Nanobody variants against aspartate 1-decarboxylase

The nanobody covered a patch of strands and loops on aspartate 1-decarboxylase from an unclassified Candidatus Omnitrophota organism. A glutamate-rich stretch ran through this surface, beside several lysines and two tyrosines.

Target sequence: MLRMMCKSKIQKARITKTKLYYEGSIGVDKKILEASNIYPNEIVQVLNLNNGSRLETYVIEEEENSGEIALYGPAARMGQVGDVIIIISRAMVEAKEVQNLKTKVVYVDDNNKIITK

Starting nanobody: QVQLVESGGGLVQAGGSLRLSCAASGLTDDIRAMAWFRRAPGKEREFVAAIGLRNGRTYYADSVKGRFTISRDHAKNTVSLQMNSLRPEDTAVYYCAAKDIGRISDYYDESYYEYWGQGTRVTVSA

Here is the predicted structure of the unmutated complex.
Amino acid sequence: MLRMMCKSKIQKARITKTKLYYEGSIGVDKKILEASNIYPNEIVQVLNLNNGSRLETYVIEEEENSGEIALYGPAARMGQVGDVIIIISRAMVEAKEVQNLKTKVVYVDDNNKIITK
Amino acid sequence: QVQLVESGGGLVQAGGSLRLSCAASGLTDDIRAMAWFRRAPGKEREFVAAIGLRNGRTYYADSVKGRFTISRDHAKNTVSLQMNSLRPEDTAVYYCAAKDIGRISDYYDESYYEYWGQGTRVTVSA
Repeated sequence: MLRMMCKSKIQKARITKTKLYYEGSIGVDKKILEASNIYPNEIVQVLNLNNGSRLETYVIEEEENSGEIALYGPAARMGQVGDVIIIISRAMVEAKEVQNLKTKVVYVDDNNKIITK
Repeated sequence: QVQLVESGGGLVQAGGSLRLSCAASGLTDDIRAMAWFRRAPGKEREFVAAIGLRNGRTYYADSVKGRFTISRDHAKNTVSLQMNSLRPEDTAVYYCAAKDIGRISDYYDESYYEYWGQGTRVTVSA
């Protein structure tokens, strides 16, 4: 039996850019993606604390250490610059391996710079 | 509405140096990168150099790496291209461009640049 598990998440990132007329995706600073074990083209959930929206889209890389978090295409309708979001990456895990799963949680400051917790 | 104005073009001897400048004005808050492209007579426009405005990272075409330096003046919304060790094959019209997307893969592809200057001519004589 497989279970859908939270593999990693990015906590409280701030949207820095929206562009409606562009290839749909979420752009994320490469350093944040590396720290969260999220790969380009991975499908993620984006949850918006400011408006309650939830969406799924794929990830693209923004410049490392730019602090960029960008909503492109249809995703741009689901938030605005300054909104705080949570990004969840999921995995299908066999029930007997669930106890071995260590969810990776990445925290960022108000400038989308990774912080140690 | 972003407007880009190039300056600094001219005639220079091979081995010489020239500095191009590009001033950006208008609604510039969303600009994420600025770049230089060039078109030599009878050729397609090609990438020269770019700079990411949020992190300052620079990108260069192989043909200019080590000879050209792109930089920005943080006080004036101005990007410069210092061109050293110039060669006759550097003769071209040089265009400043800007884009409002910071995506890593898009820096060298002119189709991702929304705003363009009029161009400034650089002639390198033998």

Every structure and outcome here was computed, and none was measured in a lab. Residues were numbered sequentially along each chain, without an antibody scheme. All mutations were made in the nanobody, on the best design so far, called the reference.

In the starting design, R32 in CDR1 and R54 in CDR2 formed salt bridges with target E68, while N55 and R57 in CDR2 met target E63 and E64. In CDR3, D100 paired with target K17 and K19, and the residues after it covered target Y22, Y72 and I60 through E63.

Y59->E, in CDR2, was predicted to be a large regression from the reference. The tyrosine had only grazed target E63, and the variant could not be placed reliably on the target. Repulsion between the new glutamate and E63 was a possible cause.

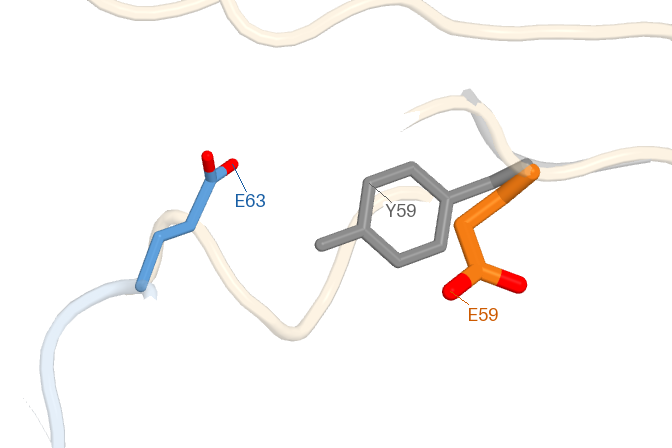
Y59->E laid onto the reference pose near target E63, with the old side chain gray, the new one orange and the target blue. Each close-up shows one of several predicted models, with close polar atoms joined by dashes; the discussion ignores those that don't recur across predictions.

For R32->K, modelled binding was weaker than that of the reference. The arginine had packed and paired with target E68 and hydrogen bonded to the backbone of target T16. Lysine gave no dependable pose, suggesting that positive charge alone could not replace arginine's reach and hydrogen bonding.

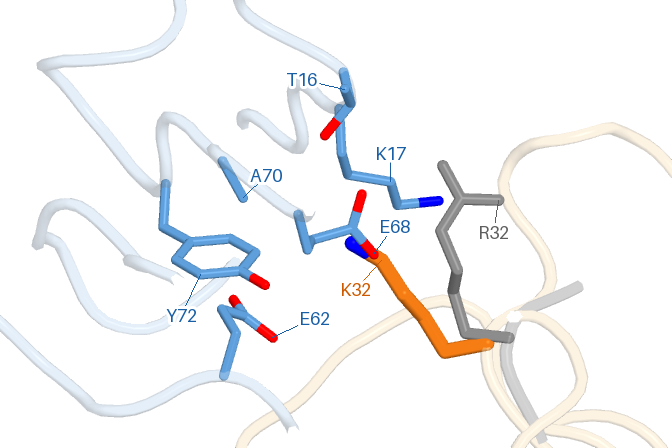
R32->K laid onto the reference pose, with target T16, K17 and E68 among the residues shown.

Scoring I104->W, in CDR3, suggested much poorer binding. Isoleucine had rested against target K30, E61, E62 and E63, with a backbone-to-backbone hydrogen bond to E61. No convincing complex emerged with tryptophan, whose ring may have been too bulky for that spot.

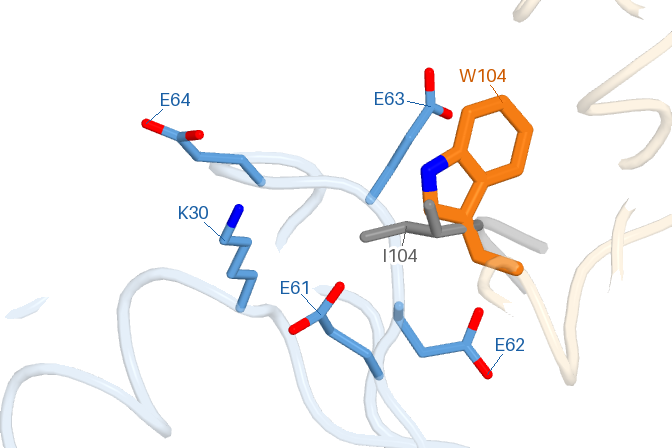
I104->W beside target K30 and E61 through E64.

Y107->F, also in CDR3, brought a large predicted regression. The tyrosine had packed against target E63 and hydrogen bonded to it. Phenylalanine lacks the hydroxyl, so that bond probably mattered in this reference, although the variant's placement was too uncertain to inspect.

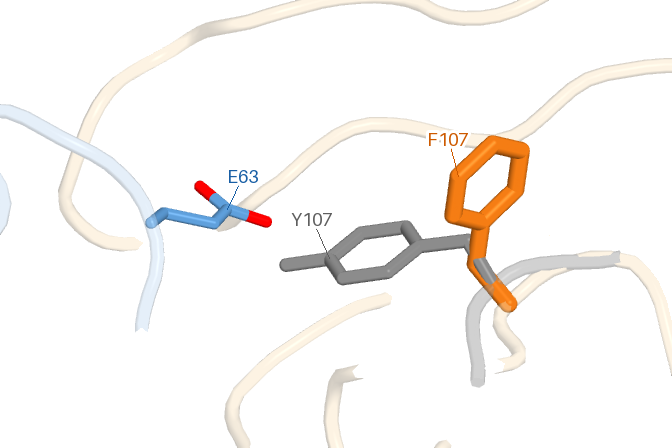
Y107->F laid onto the reference pose near target E63.

With I101->T, in CDR3, computed binding was stronger, and the variant became the reference. Threonine kept the packing against target Y22 and Y72 but no longer reached K19. The binder's G102 backbone gained a hydrogen bond to target E62, while binder D30 and R103 lost theirs to target K17 and Y22, respectively. A smaller, more polar side chain may have let the loop settle better on this charged surface.

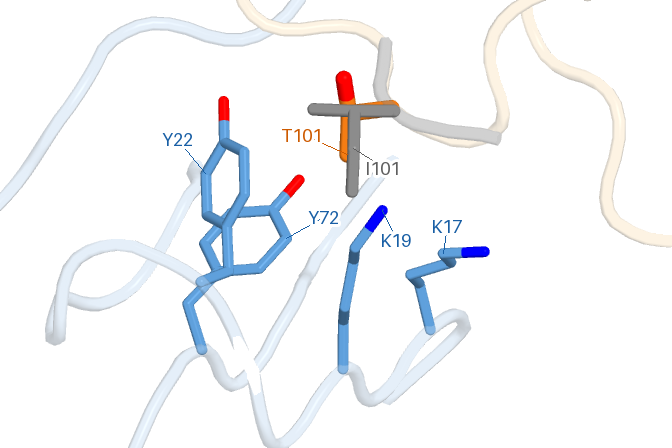
I101->T among target K17, K19, Y22 and Y72.

Scoring G102->K together with I104->L pointed to far poorer binding. The backbone of G102 had bonded to target E62 and E63, and that of I104 to target E61. The variant had no reliable pose. Crowding by lysine or leucine's different branching could have disturbed this close fit, but the two were not separated.

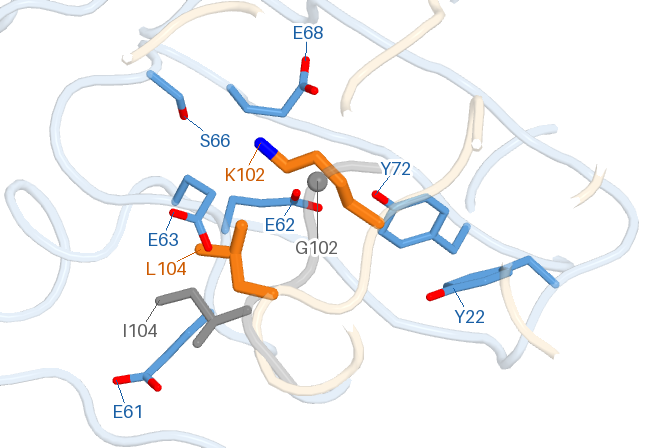
G102->K and I104->L laid onto the reference pose, with target E61, E62 and E63 among the residues shown.

N55->G, in CDR2, was a predicted improvement and was carried forward with T101. Asparagine had packed against target E63 and bonded to it and to the E64 backbone. In the variant, the backbones of binder G55, G56 and R57 all bonded to E63, while binder Y107 stopped packing against it. Glycine's flexibility plausibly let the loop cup the carboxylate.

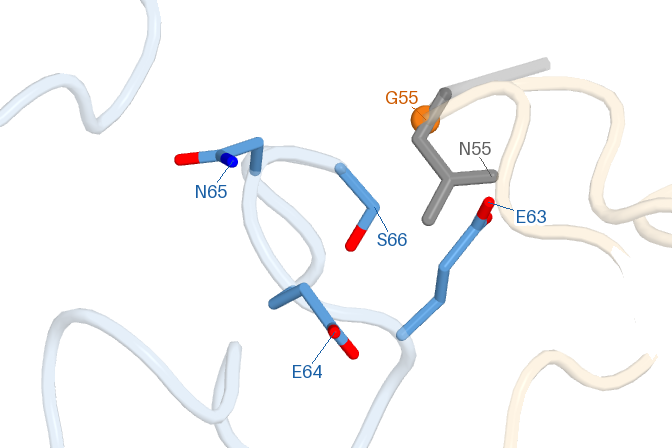
N55->G beside target E63 through S66.

For G52->E, in CDR2, modelled binding was far weaker. Glycine had sat at the very edge of target E63, and the variant found no trustworthy placement. Added bulk and a negative charge next to E63 were both plausible causes.

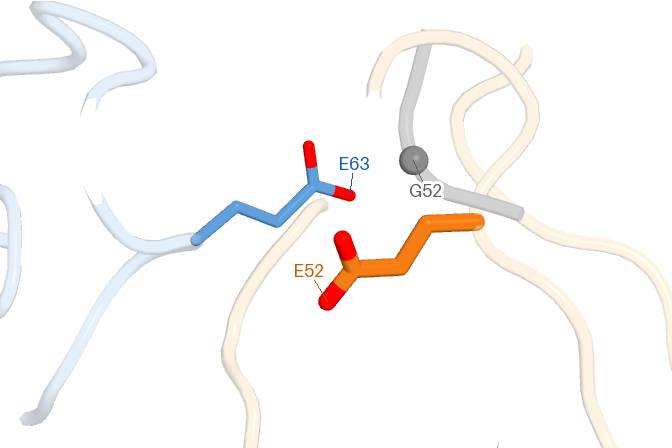
G52->E near target E63.

Scoring R54->K with T101->I suggested poorer binding. Lysine still lay against target S66 but lost arginine's bond to the S66 backbone and its salt bridge with target E68. Isoleucine regained contact with target K19, while binder R32 lost its bond to target T16 and binder D100 its bridge to target K17. Isoleucine had already fared worse than threonine here, so lysine could not be assigned the blame.

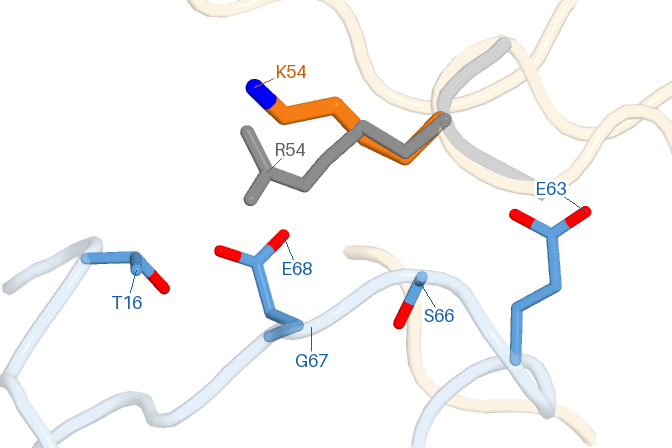
R54->K with nearby target residues, including T16, S66 and E68.

I104->K was a computed regression. The backbone bond to target E61 survived, but isoleucine's packing disappeared and the new positive charge sat close to target K30. Binder T101 also lost contact with target Y72. Despite the surrounding glutamates, this position seemed to prefer a nonpolar side chain.

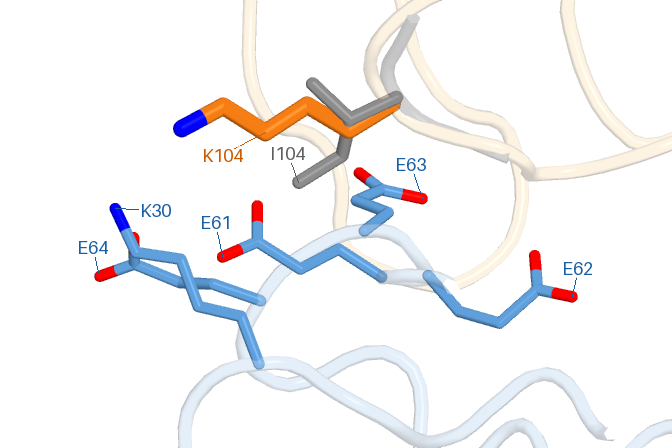
I104->K beside target K30 and E61 through E64.

With G55->K, predicted binding was far weaker than that of the reference. Lysine lay against target E63, N65 and S66, but lost glycine's backbone bond to E63 and approached the like charge of target K113. The backbone bond from binder G102 to E63 also went. The added packing apparently could not make up for these changes.

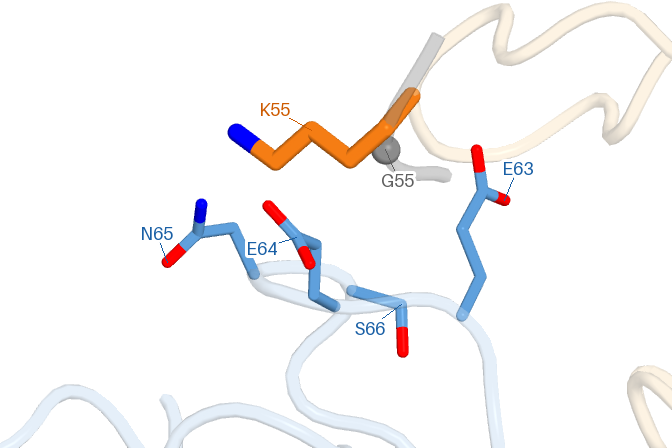
G55->K beside target E63 through S66.

Scoring R103->D, in CDR3, indicated poorer binding. Aspartate kept the packing against target I60 and the backbone bond to E62, and added a hydrogen bond to target Y22. It lost the salt bridge with target E23, and binder contacts with target T16, K17 and K30 were also lost. The reversed charge probably suited this acidic neighborhood poorly.

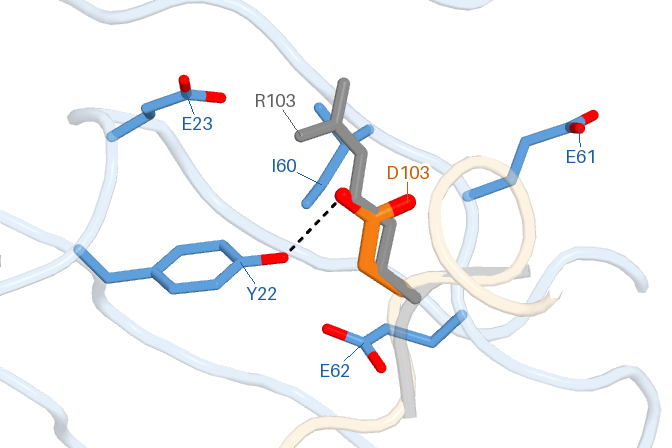
R103->D among target Y22, E23 and I60 through E62.

Y59->R combined with G102->H was a large predicted regression. Arginine turned a marginal contact with target E63 into a salt bridge. Histidine kept glycine's backbone bonds, packed against target E62, E63 and S66, and bonded to E68. Binder R57 lost its packing against target E64, but on the whole the contacts did not explain the result.

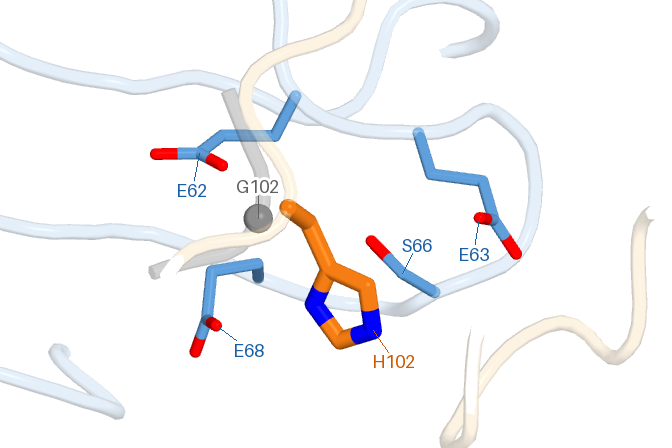
G102->H among target E62, E63, S66 and E68.

For R32->Y, computed binding was much weaker. Tyrosine packed against target K17 and E68 and hydrogen bonded to E68, but the salt bridge and the bond to the target T16 backbone were gone. Binder R54 also lost its bond to target S66. Taken with the lysine variant, this suggested a need for both arginine's charge and its shape.

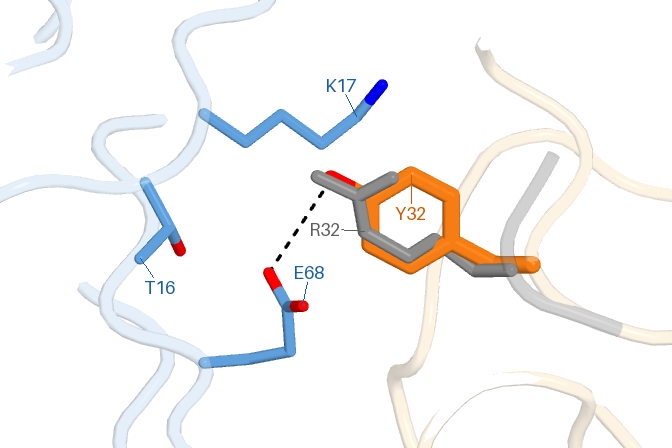
R32->Y beside target T16, K17 and E68.

Scoring R54->T suggested poorer binding. Threonine stayed against target S66 but neither bonded to its backbone nor paired with target E68, and binder R32 lost its bond to target T16. The variant carrying lysine here had shown the same losses, so this network seemed to depend on arginine.

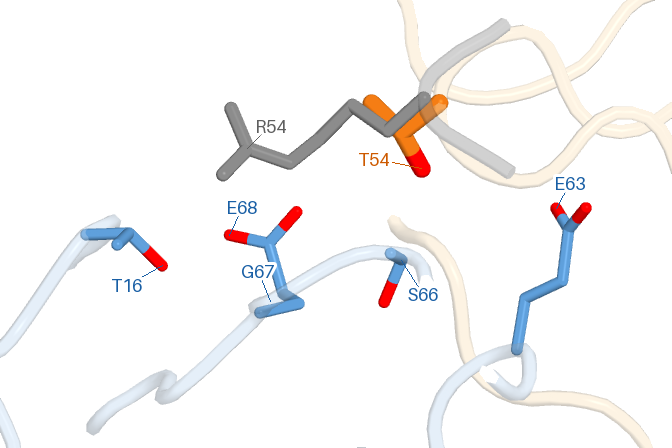
R54->T with nearby target residues, including T16, S66 and E68.

D100->E with I104->G was a modelled regression. Glutamate kept the salt bridge with target K19 and the backbone bond to K17, but lost the K17 bridge and the packing against both lysines. Glycine gave up isoleucine's packing and backbone bond, and merely brushed target E61. Either mutation could have been responsible.

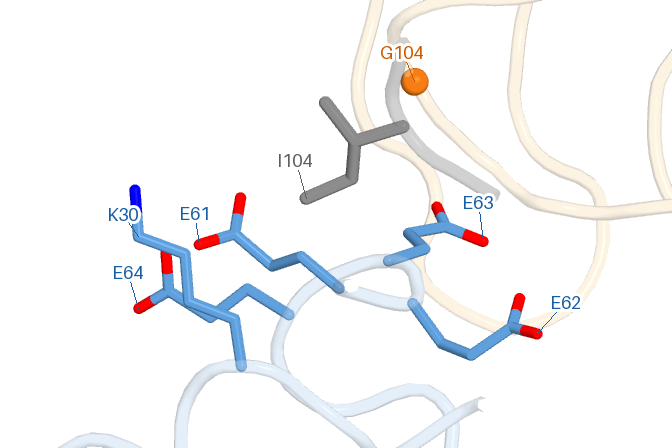
I104->G beside target K30 and E61 through E64.

With R57->N and Y107->M, predicted binding was stronger, and both were kept. Asparagine gave up arginine's salt bridge and packing with target E64, but held its contacts with target E63 and added hydrogen bonds to E63 and the E64 backbone. Methionine made no lasting contact. Y107 had only grazed E63 in this reference, which may explain why its hydroxyl could now be spared, unlike in Y107->F. Neither mutation could be credited alone.

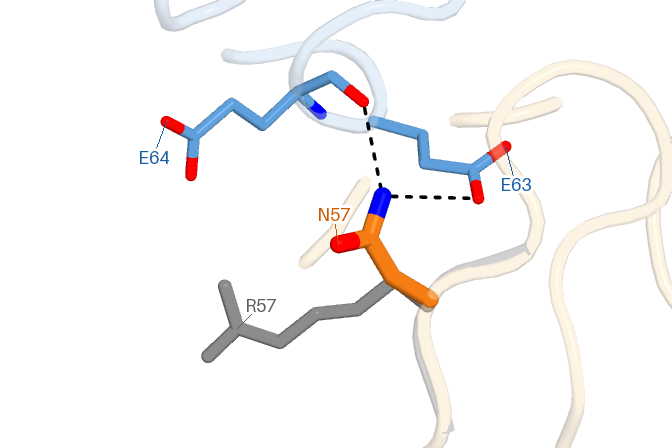
R57->N beside target E63 and E64.

This variant was the best overall, carrying N55->G, R57->N, I101->T and Y107->M. It was predicted to bind far better than the start, with a confidently modelled interface.

Final nanobody: QVQLVESGGGLVQAGGSLRLSCAASGLTDDIRAMAWFRRAPGKEREFVAAIGLRGGNTYYADSVKGRFTISRDHAKNTVSLQMNSLRPEDTAVYYCAAKDTGRISDMYDESYYEYWGQGTRVTVSA

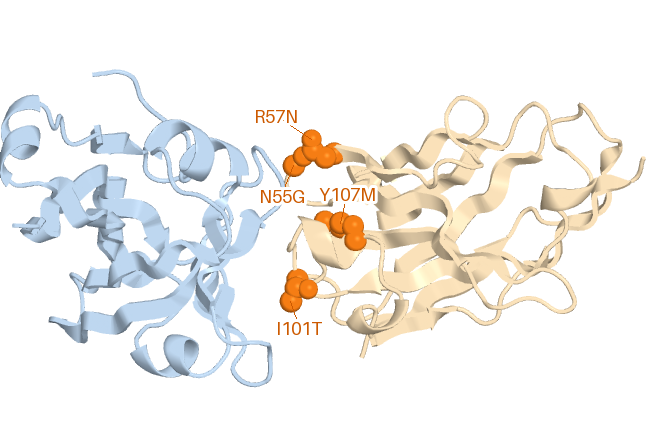
The final complex, with the target pale blue, the nanobody pale orange and the side chains that differ from the start as orange spheres.

Against this target, the predictions favored arginines at binder positions 32 and 54, each pairing with target E68 and bonding to nearby backbone, and another at 103 facing target E23. Around target E63 they favored a CDR2 that bonded through its backbone, with glycine at 55 and, in the best design, asparagine at 57. In CDR3 they favored a small threonine at 101 against the target's tyrosines and a medium-sized, nonpolar isoleucine at 104. The best design also kept D100 against target K17 and K19, and G102 along target E62 and E63, though neither was mutated alone.

The predictions disfavored acidic side chains at binder positions 52, 59 and 103, lysine at 55 or 104 near the target's own lysines, and tryptophan at 104. They also argued against removing the Y107 hydroxyl while it bonded to target E63. Neither preserving a charge nor adding contacts guaranteed better predicted binding.